# A nanobody against a PadR family transcriptional regulator

The surface this nanobody covers spans helices, loops and strands of a PadR family transcriptional regulator from Haloarculaceae. It mixes aromatic and aliphatic side chains with charged groups and accessible backbone. The nanobody meets it with both its CDR loops and its framework.

Target sequence: MGPSDDDDVPRINTELQILKFMSDYDIPLQPRQIFGGMIVKEDVTFSYGTLQNKLSDLVEAGDLDRVKIDRDGSVDVMDDNEGGRANYLITERGKERIEREYP

Starting nanobody: EVQLQASGGGLVQPGGSLRLSCAASGIIVEDYTMSWYRQAPGKQREVVATINHAGIIFYQDSVEGRFTISRDMAKNTVYLQMNSLKPEDTAVYFCNARPPGSYDLNYWGQGTQVTVSS

The two are predicted to dock like this:
């Protein structure tokens, strides 16, 4: 069994699974809400810590934004250094990635 | 013009029930991701329940099994049936319609107050 045999097995990576979930709902969600929702849909084998790392990676890639919902209901992008409770929201780039890459 | 009219809030005892209604005009609720959010004083608005355009439903953990979101397409209205209410459910509840394909368009209804006395 060489490494090339493993390359032939198709898999949906964790990052793409998370992005698909965000695309289906298209609303701002906190990490706990994302994790809880994905567990209910029966496709989670990753940890909460892995989820948080993948969310950070998706924000860096521009597929998600880290946002807050202000008192008037507006959605504002949070700074990287801004502390507090973050929501994540799929961007148009993230939706386009799902259309290209999700089987 | 899109308008969302939320109603049905009130004061109830713990264990009580309320039904919130969100009557929509200017959109067809089936075509949007429809959500209920709530906001307690000093806290960020948070999603409570959502039903997307495909009819798939999400509930936040704290309300799962107690709250039910539904749509009535004939009345173009979204409901939140709230059973077994707890003091921590006290908040202003908002209806939201998330436009398809648009990041910048958030349609919010006016809030309706729910107060659960301990």
């Amino acid at each position: 069994m060489g490494p090339s045999d493993d390359d032939d097995v198709p898999r949906i990576n964790t990052e793409l699974q998370i992005l698909k979930f965000m695309s289906d709902y298209d609303i701002p969600l906190q990490p706990r809400q994302i994790f809880g929702g994905m567990i209910v849909k029966e496709d989670v084998t990753f940890s909460y810590g892995t989820l948080q790392n993948k969310l950070s990676d998706l924000v860096e890639a521009g597929d998600l934004d880290r946002v807050k919902i202000d008192r008037d209901g507006s959605v504002d992008v949070m700074d990287d250094n801004e502390g507090g409770r973050a929501n994540y929201l799929i961007t148009e780039r993230g939706k386009e990635r799902i259309e290209r890459e999700y089987p | 013009e899109v308008q969302l009219q939320a109603s049905g809030g009130g004061l109830v005892q713990p264990g009580g029930s309320l039904r919130l209604s969100c009557a929509a005009s200017g959109i067809i609720v089936e075509d949007y991701t429809m959500s209920w959010y709530r906001q307690a004083p000093g806290k960020q608005r948070e999603v409570v329940a959502t039903i997307n355009h495909a009819g798939i439903i999400f509930y936040q953990d704290s309300v799962e099994g107690r709250f039910t979101i539904s749509r009535d397409m004939a009345k173009n209205t979204v409901y939140l049936q709230m059973n077994s209410l707890k003091p921590e459910d006290t908040a202003v509840y908002f209806c939201n319609a998330r436009p398809p394909g648009s990041y910048d368009l958030n349609y919010w209804g006016q809030g309706t107050q729910v107060t659960v006395s301990s």

All structures and binding changes described here come from computation on predicted interfaces, and none has been measured. Residues are numbered sequentially along each chain, without an antibody numbering scheme. Each variant is made from, and compared with, the best design so far, called the parent.

## 1. R98G and S102D

In the binder's CDR3, Arg98 hydrogen-bonds to the backbone of target Asp26 and lies against Asp26, Ile27 and Leu89. Binder Ser102 only grazes target Glu92 and Lys95. With R98G and S102D, predicted binding weakens sharply.

The variant cannot be placed on the target with confidence. Removing the long arginine side chain is a plausible cause, although the new aspartate may share the blame. The starting design remains the parent.

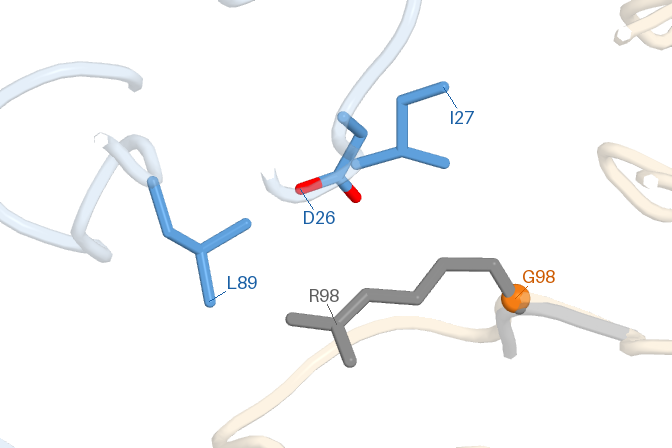
R98G near target Asp26, Ile27 and Leu89, with the variant laid onto the parent's pose, the old side chain in gray, the new residue in orange and target residues in blue. Each close-up shows one of several predicted models, with close polar atoms joined by dashes; the text follows the consensus of the predictions, so the two can differ.

## 2. G55D and S102Y

Binder Gly55, in CDR2, has no steady contact with the target, while Ser102 sits at the fringe near target Glu92 and Lys95. Compared with the parent, G55D and S102Y produce looser predicted binding.

No reliable pose emerges, so contacts offer no explanation. Glycine may allow a loop shape that aspartate resists, or tyrosine may be too bulky. Neither change is kept.

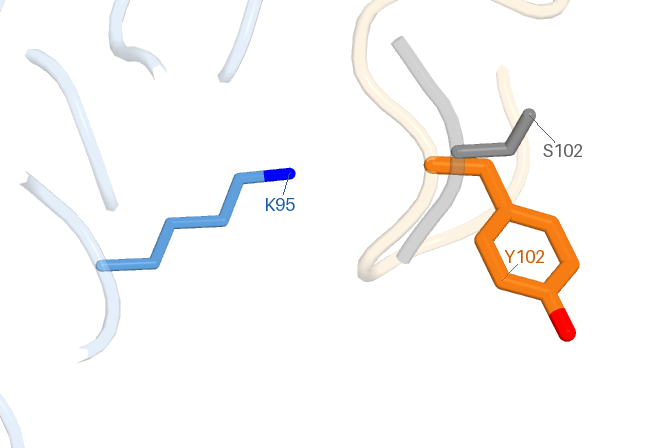
S102Y beside target Lys95.

## 3. T33N

This variant carries T33N in CDR1, where the binder's threonine lightly touches target Tyr25 and Ile27. Predicted affinity falls steeply.

The pose is again uncertain. Asparagine lacks threonine's methyl group and branched shape, and its amide may be a poor neighbor for these largely nonpolar side chains. Thr33 stays.

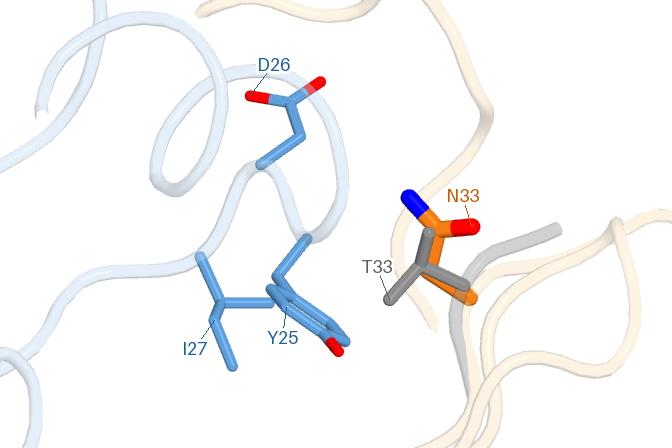
T33N near target Tyr25, Asp26 and Ile27.

## 4. T50P

Binder Thr50, in CDR2, rests on target Tyr25 and Ile27. With T50P, predicted binding improves.

Proline keeps both contacts, and the surroundings shift. Binder Thr33 now packs against target Ile27 and hydrogen-bonds to the backbone of Tyr25, while binder Tyr37 bonds to the backbone of target Pro28. Binder Gln44 loses its bond to target Asn87, and binder Phe58 its contact with target Gln33. The rigid, nonpolar ring probably seats the nanobody better against this stretch of the target. The variant becomes the parent.

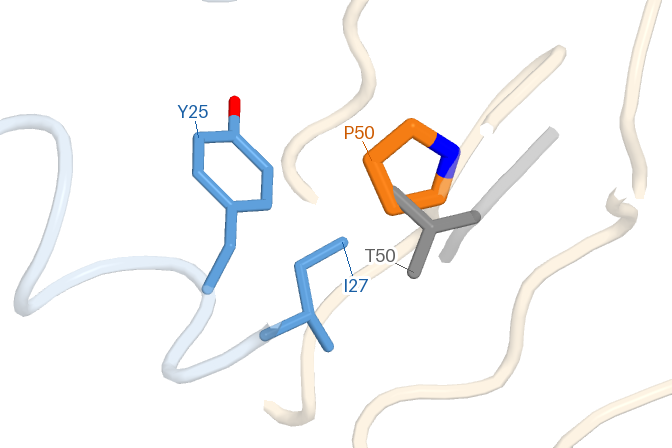
T50P against target Tyr25 and Ile27.

## 5. R98W and P100E

In this parent, binder Arg98 forms a salt bridge with target Asp26 in addition to its backbone bond and packing. Binder Pro100 just brushes Asp26. Relative to the parent, R98W and P100E give looser predicted binding.

Tryptophan spreads over target Ile27, Pro28, Val75 and Leu89 but makes neither polar link to Asp26, and Glu100 finds no steady partner. The added packing may not repay the lost links, though an acid near Asp26 could also be costly. Both changes are dropped.

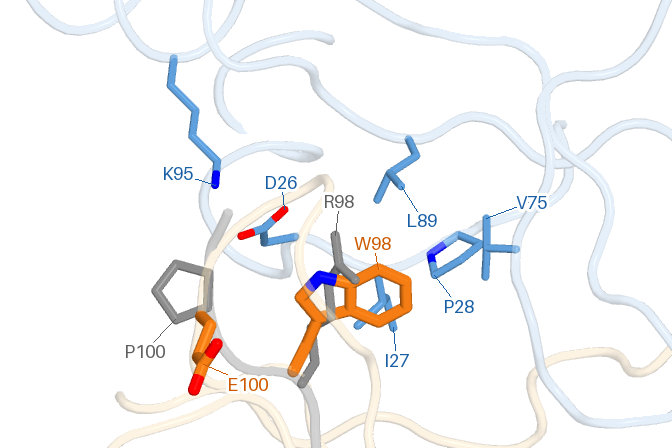
R98W and P100E with target Asp26, Ile27, Pro28, Val75, Leu89 and Lys95.

## 6. I56M and N96F

The changes here are I56M in CDR2, where isoleucine makes only glancing contact with target Tyr25 and Lys41, and N96F in CDR3, where asparagine has no steady partner. Predicted affinity rises.

Met56 lies against target Asp24 and Tyr25, and Phe96 covers target Ile27 and Pro28. Binder Trp108 gains contact with target Ile69, while binder Arg98 comes close to the like charge of target Lys95. Added nonpolar packing probably accounts for the gain, but the share of each change is unknown. Both pass into the new parent.

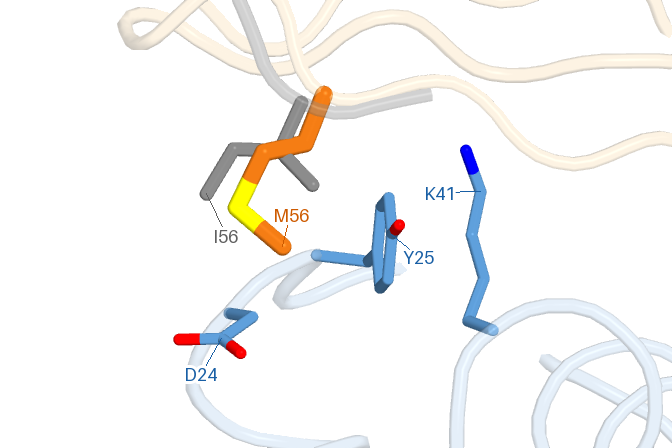
I56M near target Asp24, Tyr25 and Lys41.

## 7. I57D and Y103F

Binder Ile57, in CDR2, hydrogen-bonds through its backbone to target Lys41. In CDR3, binder Tyr103 hydrogen-bonds to target Asp65. With I57D and Y103F, modelled binding strengthens.

Asp57 retains the backbone bond and adds a salt bridge to Lys41, whereas Phe103 has no steady contact. Binder Thr33 and Asn52 settle onto target Tyr25 as Met56 leaves it, and binder Arg98 leaves target Ile27. The new charge pair is the likeliest source of the gain, although it is not tested alone. This variant is now the parent.

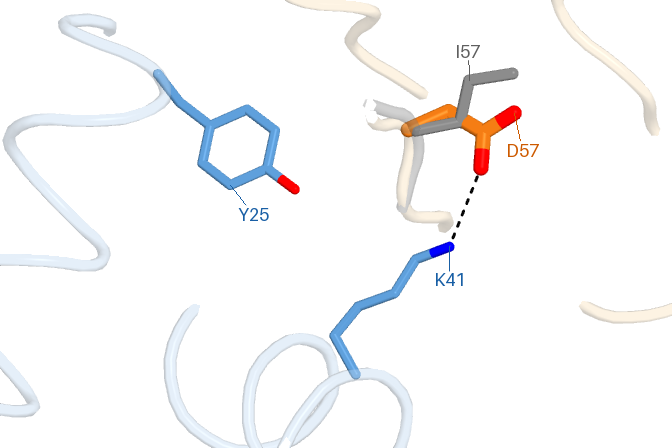
I57D with target Tyr25 and Lys41.

## 8. P50W and F58N

Binder Pro50 rests on target Tyr25 and Ile27. Binder Phe58, also in CDR2, fills a patch formed by target Phe21, Tyr25, Leu29 and Gly37. Against the parent, P50W and F58N produce weaker predicted binding.

Trp50 keeps proline's contacts and reaches Leu29. Asn58 hydrogen-bonds to Tyr25 and touches target Lys41, but gives up the phenyl ring's packing. The tryptophan may only partly replace that lost nonpolar cover. The parent is unchanged.

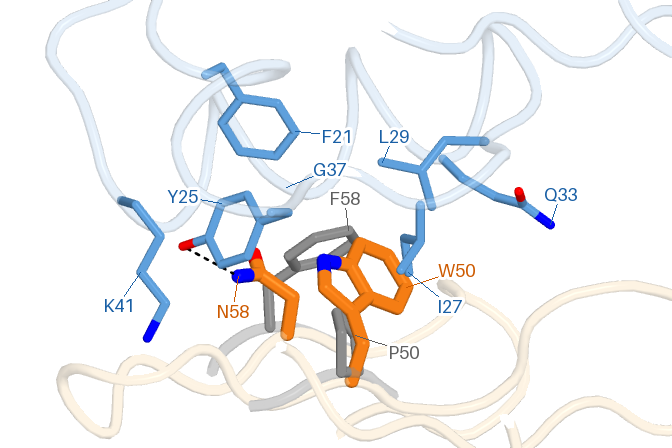
P50W and F58N among target Phe21, Tyr25, Ile27, Leu29, Gly37 and Lys41.

## 9. F58E

F58E puts a carboxylate where the binder's ring meets target Phe21, Tyr25, Leu29 and Gly37. Predicted affinity drops greatly.

The variant has no dependable pose. Burying a charge in this hydrophobic patch would carry a heavy cost in lost hydration, which the nearby target Lys41 apparently cannot offset. Phe58 is retained.

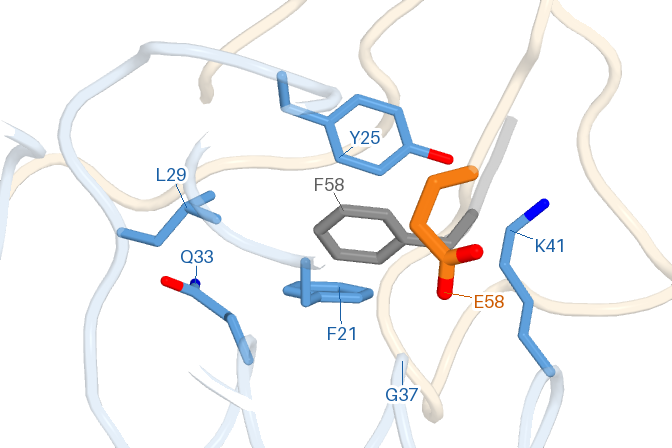
F58E near target Phe21, Tyr25, Leu29, Gly37 and Lys41.

## 10. F58W and F96I

Binder Phe58 occupies the patch around target Phe21 and Leu29, and binder Phe96 covers target Ile27 and Pro28. With F58W and F96I, predicted binding weakens greatly.

Trp58 keeps the old contacts and extends to target Lys41, but Ile96 has no steady hold. Binder Thr33 also loses target Ile27, and binder Asn106 loses target Val75. Isoleucine may be too short, or tryptophan may push the surfaces apart. Neither is carried forward.

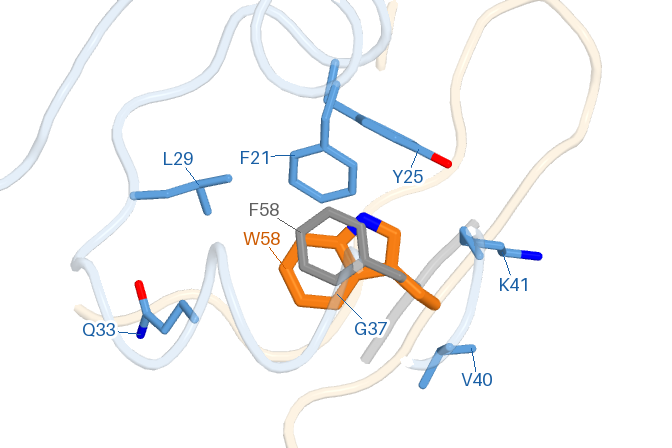
F58W among target Phe21, Tyr25, Leu29, Gly37, Val40 and Lys41.

## 11. F58Y

F58Y adds a hydroxyl to the binder ring that sits on target Phe21, Tyr25, Leu29 and Gly37. Compared with the parent, it yields looser predicted binding.

Tyrosine preserves those contacts and reaches target Lys41, while binder Gln44 gains packing on target Arg85. The contacts therefore do not explain the loss. One possibility is that the hydroxyl sheds water without finding a hydrogen-bond partner. The parent stands.

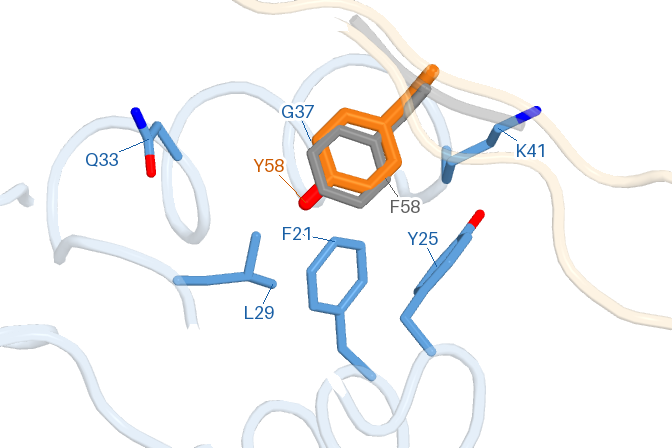
F58Y among target Phe21, Tyr25, Leu29, Gly37 and Lys41.

## 12. F58L

This variant has F58L, an aliphatic side chain in place of the binder ring on target Phe21, Tyr25, Leu29 and Gly37. Expected affinity is much lower.

Leucine no longer reaches Leu29. Binder Phe96 loses target Pro28 and binder Asn106 loses target Val75, although binder Arg98 regains target Ile27. Hydrophobicity alone seems insufficient here, and the size and flatness of the phenyl ring probably matter too. The change is discarded.

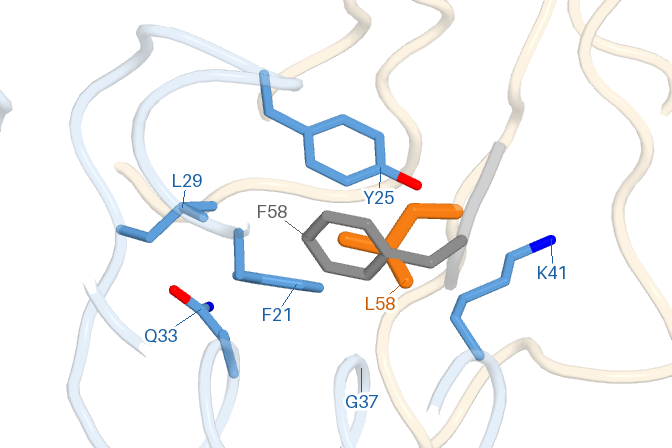
F58L near target Phe21, Tyr25, Leu29 and Gly37.

## 13. N52D and F58H

Binder Asn52, in CDR2, hydrogen-bonds to the backbone of target Asp24 and leans on Tyr25. Binder Phe58 lies on the neighboring hydrophobic patch. With N52D and F58H, predicted binding falls sharply.

The variant's position on the target is uncertain. Aspartate cannot donate a hydrogen bond as the amide does, and it brings negative charge toward Asp24. Histidine is smaller and more polar than phenylalanine. Either could be responsible, and neither is kept.

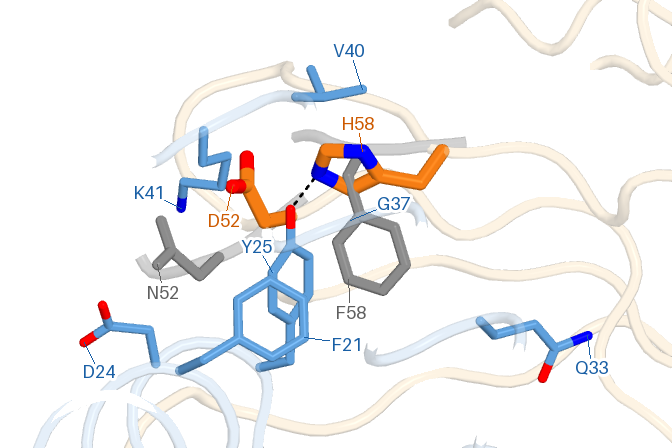
N52D and F58H near target Phe21, Asp24, Tyr25, Gly37 and Lys41.

## 14. P50T and D57I

These changes restore starting residues at binder Pro50, which rests on target Tyr25 and Ile27, and Asp57, which pairs with target Lys41. Relative to the parent, they produce much looser predicted binding.

Thr50 keeps the local packing and Ile57 the backbone bond, but the salt bridge disappears. Binder Thr33 and Asn52 slip off target Tyr25, and new contacts elsewhere, including binder Met56 on Tyr25, evidently do not compensate. The result fits the earlier gains at these positions without separating them. Pro50 and Asp57 stay.

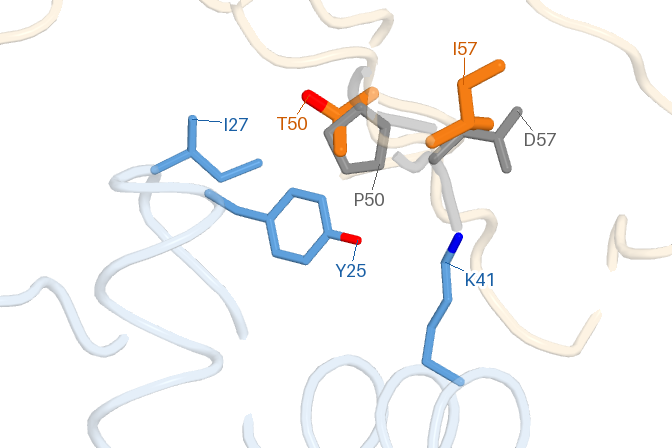
P50T and D57I with target Tyr25, Ile27 and Lys41.

## 15. N52G and P100K

N52G removes the binder side chain that bonds to the backbone of target Asp24 and packs on Tyr25. P100K replaces a proline that only skims target Lys95. Predicted affinity declines steeply.

Gly52 scarcely reaches Tyr25, binder Thr33 loses that ring too, and Lys100 has no steady partner. Poorer cover of Tyr25 may be the cause, as may added loop flexibility or a positive charge near Lys95. The parent is retained.

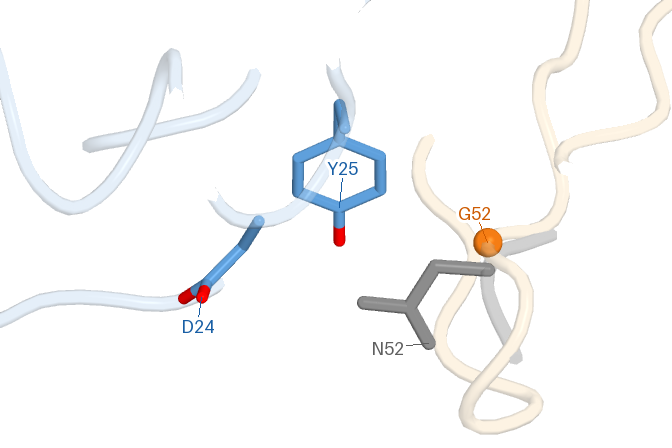
N52G beside target Asp24 and Tyr25.

## 16. N52S

N52S shortens the binder side chain that links to the backbone of target Asp24 and touches Tyr25. With this change, predicted binding holds about steady.

Serine keeps the Tyr25 contact without the Asp24 bond. That bond thus appears dispensable when a small, neutral side chain still meets the ring. With no clear gain, Asn52 stays.

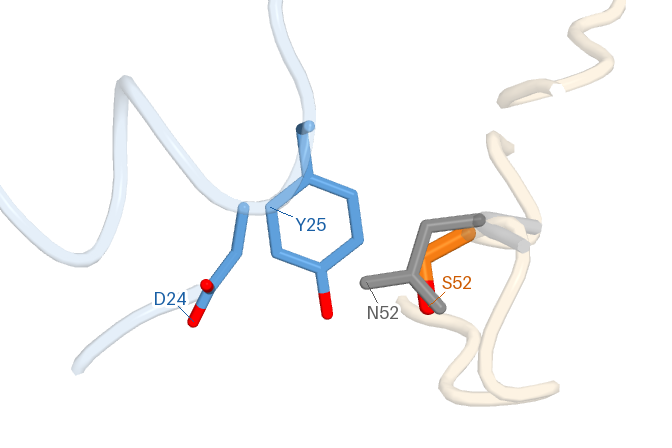
N52S beside target Asp24 and Tyr25.

## The resulting design

The best design is variant 7, which carries T50P, I56M, I57D, N96F and Y103F. Its modelled interface is confident, and it is predicted to bind far better than the starting nanobody.

Final sequence: EVQLQASGGGLVQPGGSLRLSCAASGIIVEDYTMSWYRQAPGKQREVVAPINHAGMDFYQDSVEGRFTISRDMAKNTVYLQMNSLKPEDTAVYFCFARPPGSFDLNYWGQGTQVTVSS

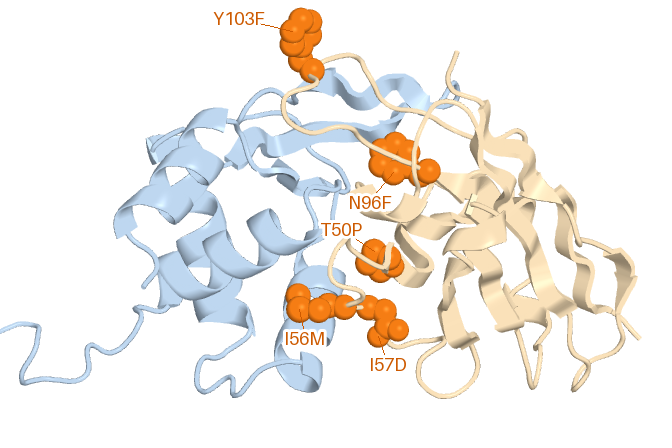
The final complex, with the target in pale blue, the binder in pale orange and side chains that differ from the start as orange spheres.

## What the target wants from a binder

The predictions favor close, largely nonpolar cover of the target's Tyr25 to Leu29 stretch and the adjoining Phe21 and Gly37. At binder position 58, phenylalanine outperforms leucine, tyrosine and glutamate in direct comparisons. Proline is preferred to threonine at 50, and threonine to asparagine at 33. Position 52 accepts asparagine or serine against target Tyr25. Phe96 over target Ile27 and Pro28, and Met56 against target Asp24, are favored as a pair.

Around this core, the predictions favor complementary charges: binder Asp57 for target Lys41 and binder Arg98 for target Asp26, though neither is tested alone. The binder's framework residues Tyr37, Gln44, Arg45, Val47 and Trp108 add packing and hydrogen bonds, but are never varied.

The predictions argue against added polarity or charge at position 58 and against exchanging its ring for leucine. More tentatively, they discourage shrinking position 96, removing the side chain at 52 and giving up either salt bridge. A longer list of contacts is no guarantee of tighter predicted binding, as tyrosine at 58 shows.